Designing a nanobody against a bacterial acylphosphatase

The target was a bacterial acylphosphatase, a small enzyme that hydrolyzes acyl phosphates. Its sequence was: MAAIIARRFLISGRVQGVFFRWFAKERADSLSLKGWVCNLPDGKVEVWAEGEEDKIRELRSHLQQGPPEAYVTSVQETEEEPRRIYTNFSISHFYR

The binder was a nanobody (VHH) of 121 residues, which started as: QVQLVESGGGLVQAGGSLRLSCAASGFTLSKAYTAWYRQAPGKEREWVAAIGGRLGGTRYADSVKGRFTISRDNAKNTVYLQMNSLKPEDTAVYYCNVAERLSDDYFRPYWGQGTQVTVSA

Here is the predicted structure of the unmutated complex.
């Protein structure tokens, strides 16, 4: 069995209001990744992704590019422990 | 009633060209996010190109850069994928996907039924 890893991505730039969350969801779905994406109050986008390492690496490449009208200035990646509670990849609200 | 209809697929020899169309009815493409995906037999669905938002910016997968061009005709409410220098590995069913943003956190997706592209050696 391939190992399941988790990564948290913090994406900076002109990344809200440009379909970034939809873009991230569609790319993650096509890679069979689980987790979520949300807009943060400070203008960044946050992604949590769980799955195979090579698929997460591919997602990172997509996030660095961004959707057509985004301008990504940085993608910070943090290693995390898989939660193993996600059944899909979703667009989430930031409640705090 | 909302529909997406892909057309323009067919059989072509390597090096040839095809233009795919994705025509929308029941909603407007001019502010939507539109992407082309493809799926070959026995392979996962692969993103190909996207055009999105009000400004119509574009993005391409590395495998198609320089060969494919995505465009949008707002008057005809249609998105096109011009495919040049086609290779046998471009053989797949091509799908049009459109997302409308209905609220801050809610996107409504639409998928076409697909159009077959076959590139012979």
């Amino acid at each position: 069995m391939a190992a399941i890893i988790a990564r948290r991505f913090l994406i900076s730039g002109r990344v809200q209001g440009v379909f970034f969350r939809w873009f991230a969801k569609e790319r993650a779905d096509s890679l069979s990744l689980k987790g979520w994406v949300c807009n943060l109050p400070d203008g960044k986008v946050e992604v949590w992704a769980e799955g195979e390492e090579d698929k997460i690496r591919e997602l990172r490449s997509h996030l660095q590019q961004g959707p057509p009208e985004a301008y990504v200035t940085s993608v910070q990646e943090t290693e995390e422990e898989p939660r193993r509670i996600y059944t899909n990849f979703s667009i989430s609200h930031f409640y705090r | 009633q909302v529909q997406l209809v892909e057309s323009g697929g067919g059989l072509v020899q390597a090096g040839g060209s095809l233009r795919l169309s994705c025509a929308a009815s029941g909603f407007t493409l001019s502010k939507a996010y539109t992407a082309w995906y493809r799926q070959a037999p026995g392979k996962e669905r692969e993103w190909v190109a996207a055009i999105g938002g009000r400004l119509g910016g574009t993005r391409y997968a590395d495998s198609v850069k320089g060969r494919f061009t995505i465009s949008r005709d707002n008057a005809k409410n249609t998105v096109y994928l011009q495919m040049n220098s086609l290779k046998p590995e471009d053989t797949a069913v091509y799908y049009c996907n459109v997302a409308e943003r209905l609220s801050d956190d809610y996107f409504r997706p639409y998928w076409g039924q697909g159009t077959q592209v076959t590139v012979s050696a």

The site on the target included the helix residues R21, W22, F23, E26, R27 and Q65, the strand residues I91 and S92, and the loop residues F19, G66 through A70, and H93. It thus offered aromatic rings, prolines, both kinds of charge and exposed backbone. Numbering runs sequentially along each chain and follows no antibody convention.

All structures and binding outcomes described here were computed, and none was measured. Each variant was made from the working design, meaning the best binder up to that point, and compared with it. Substitutions always refer to the binder.

With D105T in CDR3, the binder likely ranked alongside the starting design. The aspartate had formed a salt bridge with target R21 and a hydrogen bond with target H93. Threonine gave up the bridge, kept the hydrogen bond and lay against target I91 and H93. Having both a hydroxyl and a methyl group, it may have made an even trade of charge pairing for packing. The substitution was not kept.

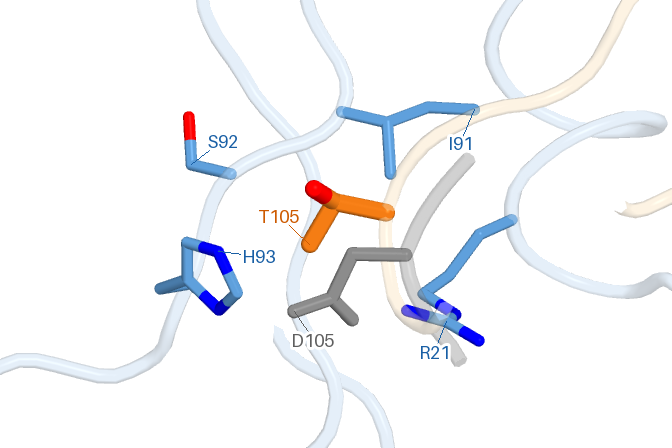
D105T is shown with target R21, I91, S92 and H93, with the old side chain in gray, the new one in orange and target residues in blue. In every panel, a dashed line is a polar contact in that particular model; a bond that most other predictions lack is treated as absent in the text.

After A99V, also in CDR3, the binder was predicted to bind about as before. Alanine touched target W22, and the larger valine reached target F19 as well. The added hydrophobic contact brought no clear benefit here, and the working design was unchanged.

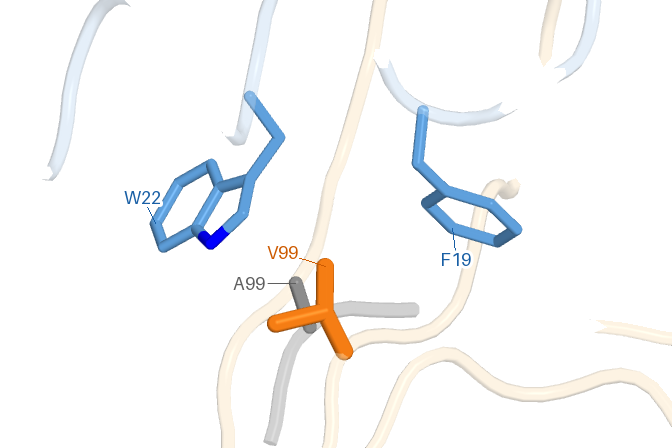
A99V is shown with target F19 and W22.

Following I51Y and T58I in CDR2, the modelled complex showed severely impaired binding. Both original residues had only grazed target P68. Neither replacement held a steady contact with the target, and the binder adopted a different pose. The pair may have disturbed the shape of CDR2, although their separate effects were unknown.

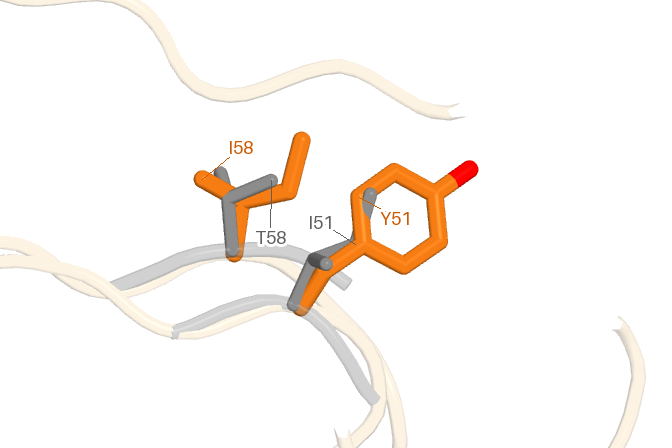
I51Y and T58I are shown with the old binder laid onto the new pose and no target residue close enough to draw.

Predicted affinity for the variant with A32V and D104N went down. Binder position 32, in CDR1, stayed at the fringe of target F19. In CDR3, asparagine kept the backbone hydrogen bond to target R21 but, being neutral, lost the salt bridge. Hydrogen bonds from binder L55 to target E69 and from binder R59 to target P68 also disappeared. The lost charge pair was a plausible cause, but A32V could have contributed.

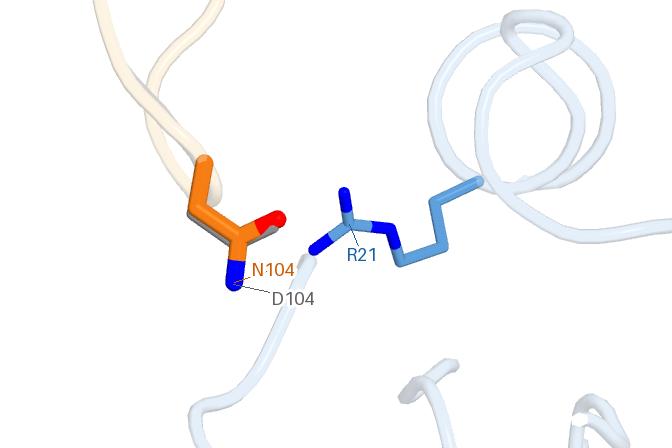
D104N is shown with target R21.

With A32V and G56L, the binder likely ranked far below the working design. It could not be placed reliably on the target, so there were no new contacts to interpret. Binder G56 in CDR2 had made a backbone hydrogen bond to target E69. Glycine allows turns that other residues adopt poorly, so leucine may have strained the loop, though A32V was again present.

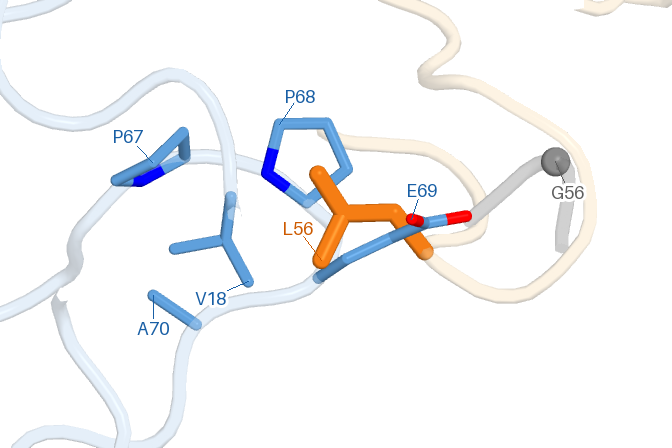
G56L is shown with target V18 and P67 through A70, with the variant laid onto the earlier design's pose.

After A99L and D104E, the binder was expected to bind much more loosely. Leucine reached target F19 and W22, as valine had. Glutamate kept the negative charge and the backbone hydrogen bond to target R21, yet formed no salt bridge. Binder Y33 also lost contact with target W22, and binder F107 with target R21. Either longer side chain could have upset the fit, since an equivalent chemical group is of little use in an unsuitable position.

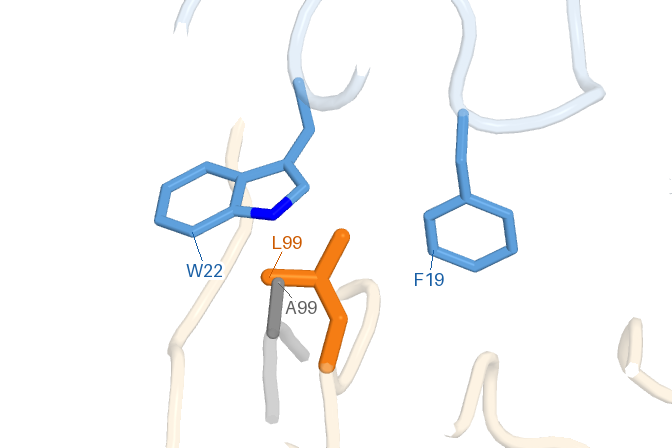
A99L is shown with target F19 and W22.

Following T58L and D105Y, the complex showed impaired binding in the prediction. Binder position 58 remained marginal to target P68. Tyrosine at 105 rested against target H93 but lost both the hydrogen bond to it and the salt bridge to target R21. Since D105T had shed that bridge harmlessly, the missing hydrogen bond, the bulky ring or T58L seemed likelier causes.

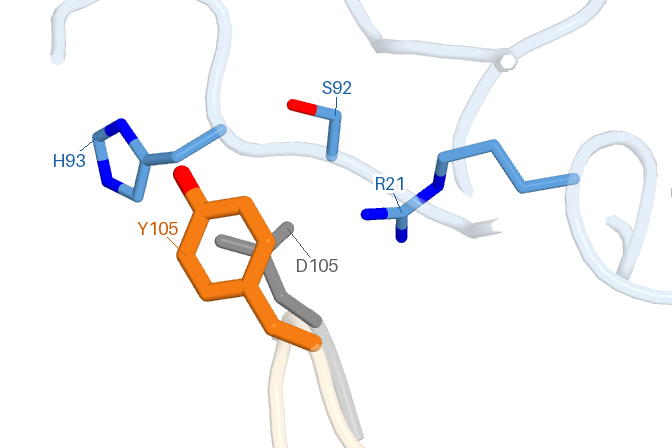
D105Y is shown with target R21, S92 and H93.

Predicted affinity for the G53P variant stayed about the same. This CDR2 glycine had scarcely reached target F19 and E69, whereas proline pressed against both, and binder Y33 gained a hydrogen bond to target R27. However, binder L55 lost its hold on target E69, and binder G56 its backbone hydrogen bond there. Gains and losses apparently balanced, and the substitution was dropped.

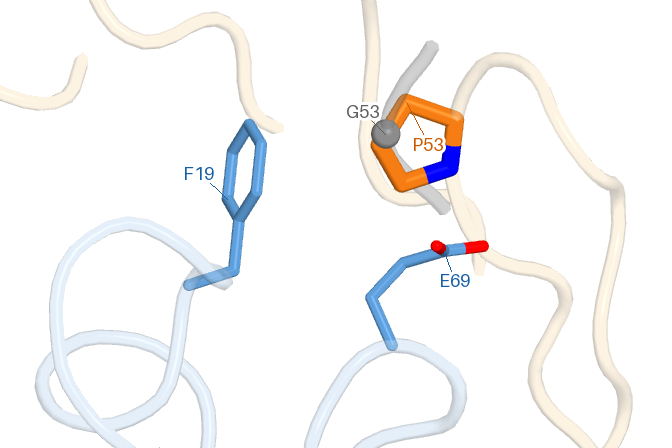
G53P is shown with target F19 and E69.

With R59L in CDR2 and N97M in CDR3, the binder likely ranked below the working design. The arginine had lain along the target loop, hydrogen bonding to the backbone of Q65, G66, P67 and P68. Leucine still touched target Q65 and P68, but its side chain cannot donate hydrogen bonds. Methionine gained contact with target W22, and binder Y37 with target E26. The added packing probably failed to replace the polar network, although neither substitution was tested alone.

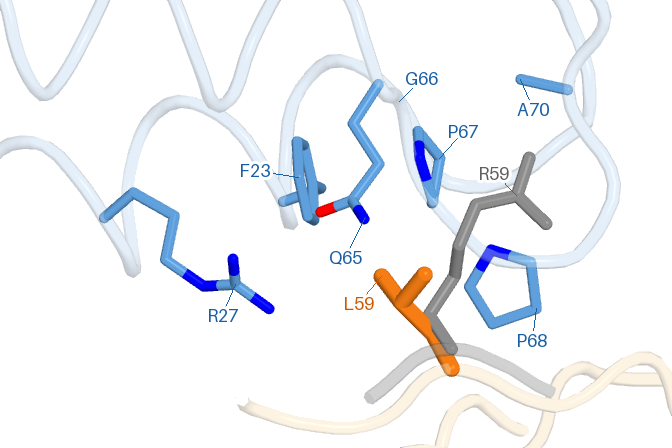
R59L is shown with target F23, R27, Q65 through P68, and A70.

After R101Q and D105T in CDR3, the binder was predicted to bind tighter. Binder R101 had rested on target F19 while holding a positive charge close to target R21. Glutamine kept the F19 contact without that repulsion, and threonine again touched and hydrogen bonded to target H93. Because D105T alone had made little difference, the gain pointed to R101Q, either by itself or in combination with the threonine. Both were carried forward into a new working design.

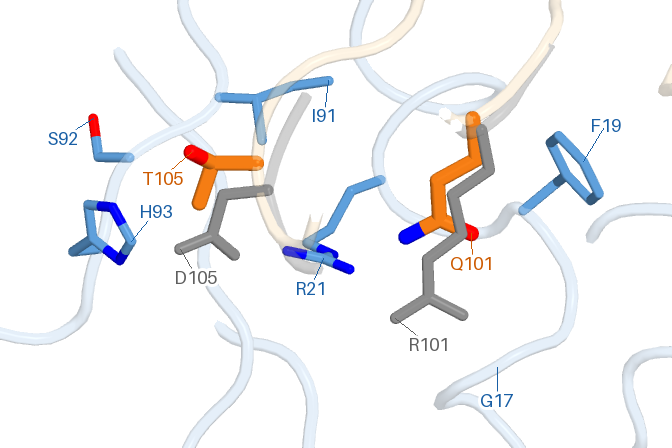
R101Q and D105T are shown with target G17, F19, R21, I91, S92 and H93.

Following A32F in CDR1, the modelled complex showed impaired binding. Despite its size, phenylalanine only brushed target F19, as alanine had. Binder Y33 gained contact with target P67 and binder T105 with target S92, but binder Q101 lost target F19. The ring may have displaced its neighbors without adding useful surface of its own.

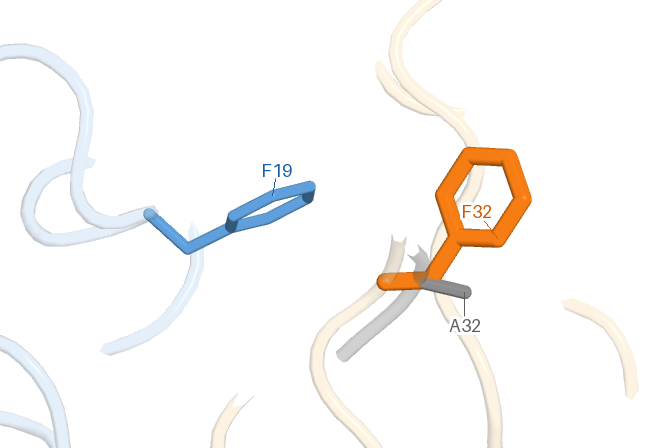
A32F is shown with target F19.

Predicted affinity for the G53R variant fell sharply. Arginine touched target F19 and E69, hydrogen bonded to the backbone of target G17, and formed a salt bridge and a backbone hydrogen bond with E69. Meanwhile the pose shifted, and binder L55 and G56 lost their contacts with E69. G53P had tolerated those same losses, so they did not explain the result alone. Accommodating the long side chain may have cost more than its new contacts returned.

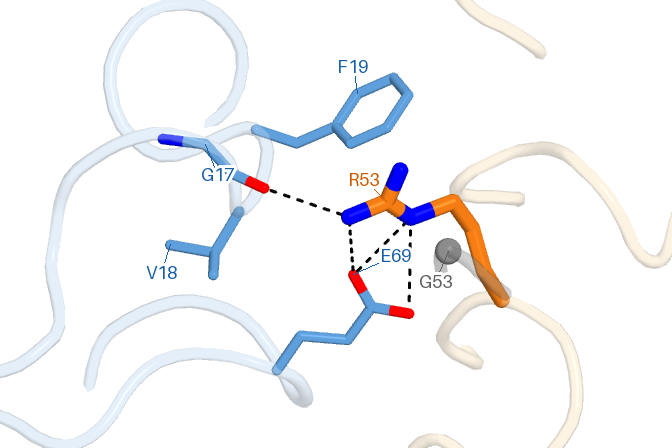
G53R is shown with target G17, V18, F19 and E69.

With Y33G in CDR1 and F107W in CDR3, the binder likely ranked far below the working design, and its position on the target became uncertain. Binder Y33 had covered target F19, W22 and P68, while binder F107 had met target F19, W22 and I91. Removing one ring and enlarging the other could each have disrupted this hydrophobic cluster.

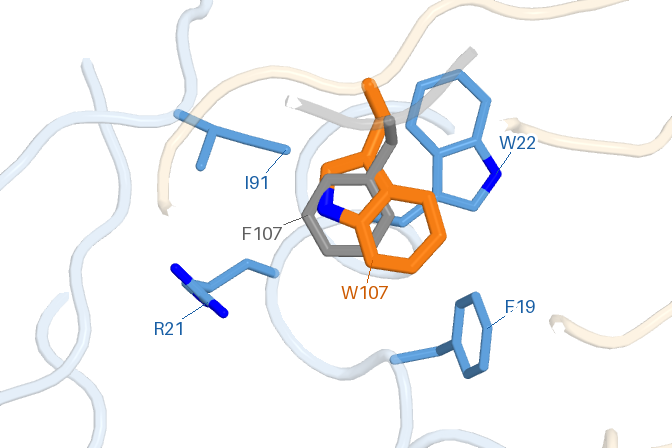
F107W is shown with target F19, R21, W22 and I91, with the variant laid onto the earlier design's pose.

After Y33A and T105I, the binder was predicted to bind much more loosely, again without a dependable model of the complex. Alanine lacked the ring that had spanned target F19, W22 and P68, and isoleucine lacked a hydroxyl to offer target H93. Both variants that removed binder Y33 had fared badly, suggesting that it mattered, though each carried a second substitution.

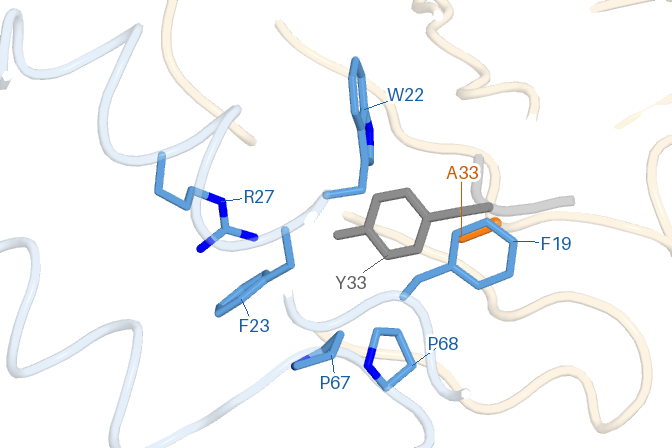
Y33A is shown with target F19, W22, F23, R27, P67 and P68, with the variant laid onto the earlier design's pose.

Following K31G in CDR1 and G57L in CDR2, predicted binding was essentially unchanged. Binder position 31 stayed peripheral to target F19. Leucine preserved the backbone hydrogen bond to target E69 and added packing against target P68 and E69. Binder R45 also gained a salt bridge to target E26, and binder R54 a backbone hydrogen bond to E69. The contacts did not explain the lack of improvement, and neither substitution was kept.

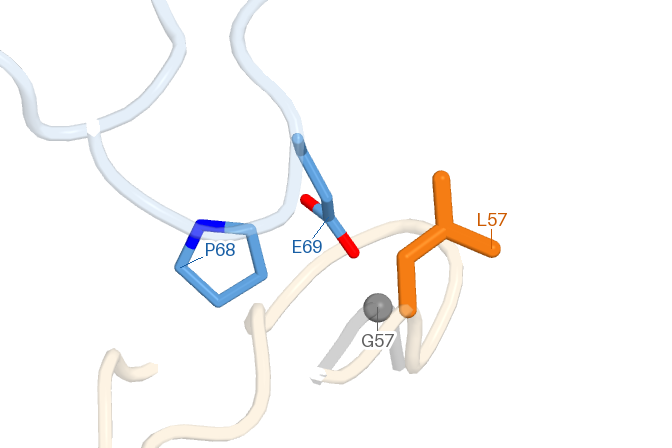
G57L is shown with target P68 and E69.

Predicted affinity for A99V, now made alongside Q101 and T105, went up. As before, valine extended the contact from target W22 alone to both F19 and W22. The contacts did not reveal why it helped only now, although the altered CDR3 may have seated it better against the rings. A substitution's value can depend on its neighbors, and this one joined the working design.

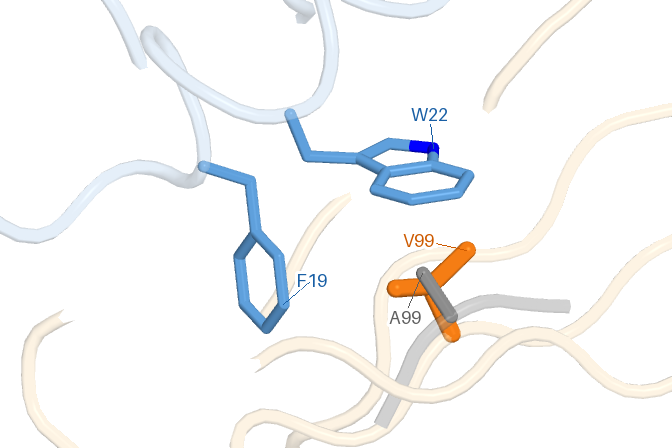
A99V is shown with target F19 and W22.

With L55R in CDR2 and Y106D in CDR3, the binder likely ranked alongside the working design. Arginine still lay against target E69, but lost the backbone hydrogen bond and brought a like charge near target R14. Position 106 had no lasting target contact with either side chain. These loop positions appeared tolerant, but neither substitution was retained.

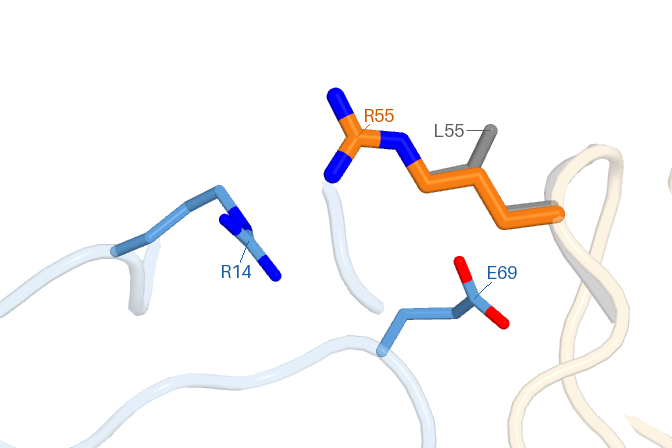
L55R is shown with target R14 and E69.

After L29V in CDR1 and G57S in CDR2, the binder was expected to bind about as before. Binder position 29 made no sustained contact either way. Serine kept the backbone hydrogen bond to target E69, added a further hydrogen bond to it and touched target P68 and E69. Binder L55 lost its hydrogen bond to E69, and binder R59 loosened its hold on target P67 and A70, perhaps offsetting the gain. The working design stood.

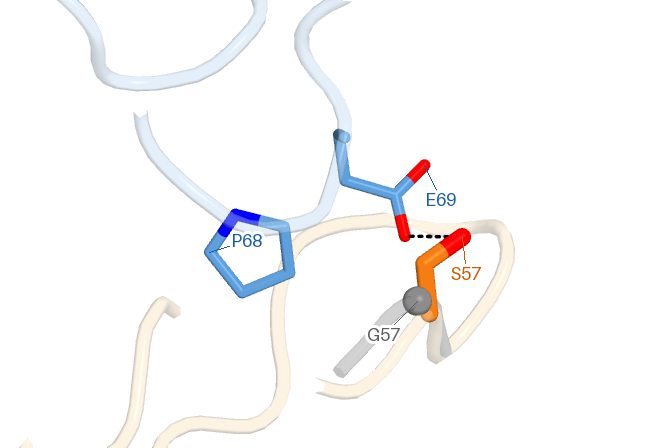
G57S is shown with target P68 and E69.

The best design overall carried A99V, R101Q and D105T, all in CDR3. It was predicted to bind far better than the start, with a confidently modelled interface. Its sequence was: QVQLVESGGGLVQAGGSLRLSCAASGFTLSKAYTAWYRQAPGKEREWVAAIGGRLGGTRYADSVKGRFTISRDNAKNTVYLQMNSLKPEDTAVYYCNVVEQLSDTYFRPYWGQGTQVTVSA

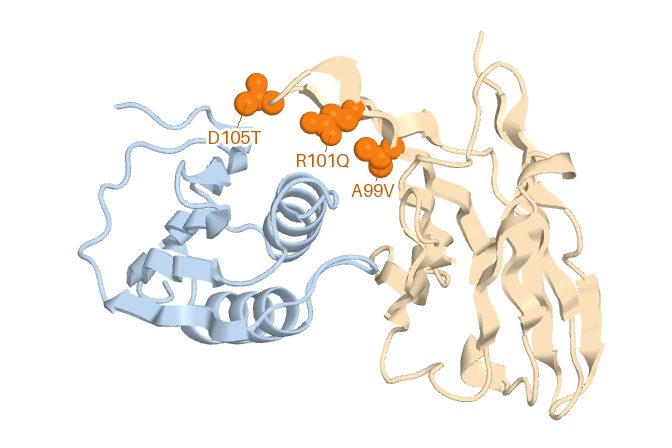
The whole final complex is shown with the target in pale blue, the binder in pale orange and the side chains that differ from the start as orange spheres.

The predictions favored hydrophobic cover for target F19 and W22, supplied by the binder's aromatic Y33 and F107, with P109 and a modestly sized valine at 99. Near target R21 they favored aspartate at binder position 104 and neutral glutamine at 101, together with a small hydroxyl-bearing threonine at 105 to meet target I91 and H93. Along the target loop from Q65 to A70, they favored the hydrogen bond donors of binder R59 and the backbone of binder residues 55 to 57 against E69. Framework residues Y37 and W47 completed the interface at target E26 and R27.

The predictions argued against a positive charge beside target R21, a bulky ring at binder position 32 and arginine at 53. With less certainty, because the substitutions came in pairs, they also argued against removing Y33, replacing R59, D104 or G56, altering positions 51 and 58, or putting larger side chains in place of V99, T105 and F107. Overall, they favored a close fit with compatible charges over simply adding contacts.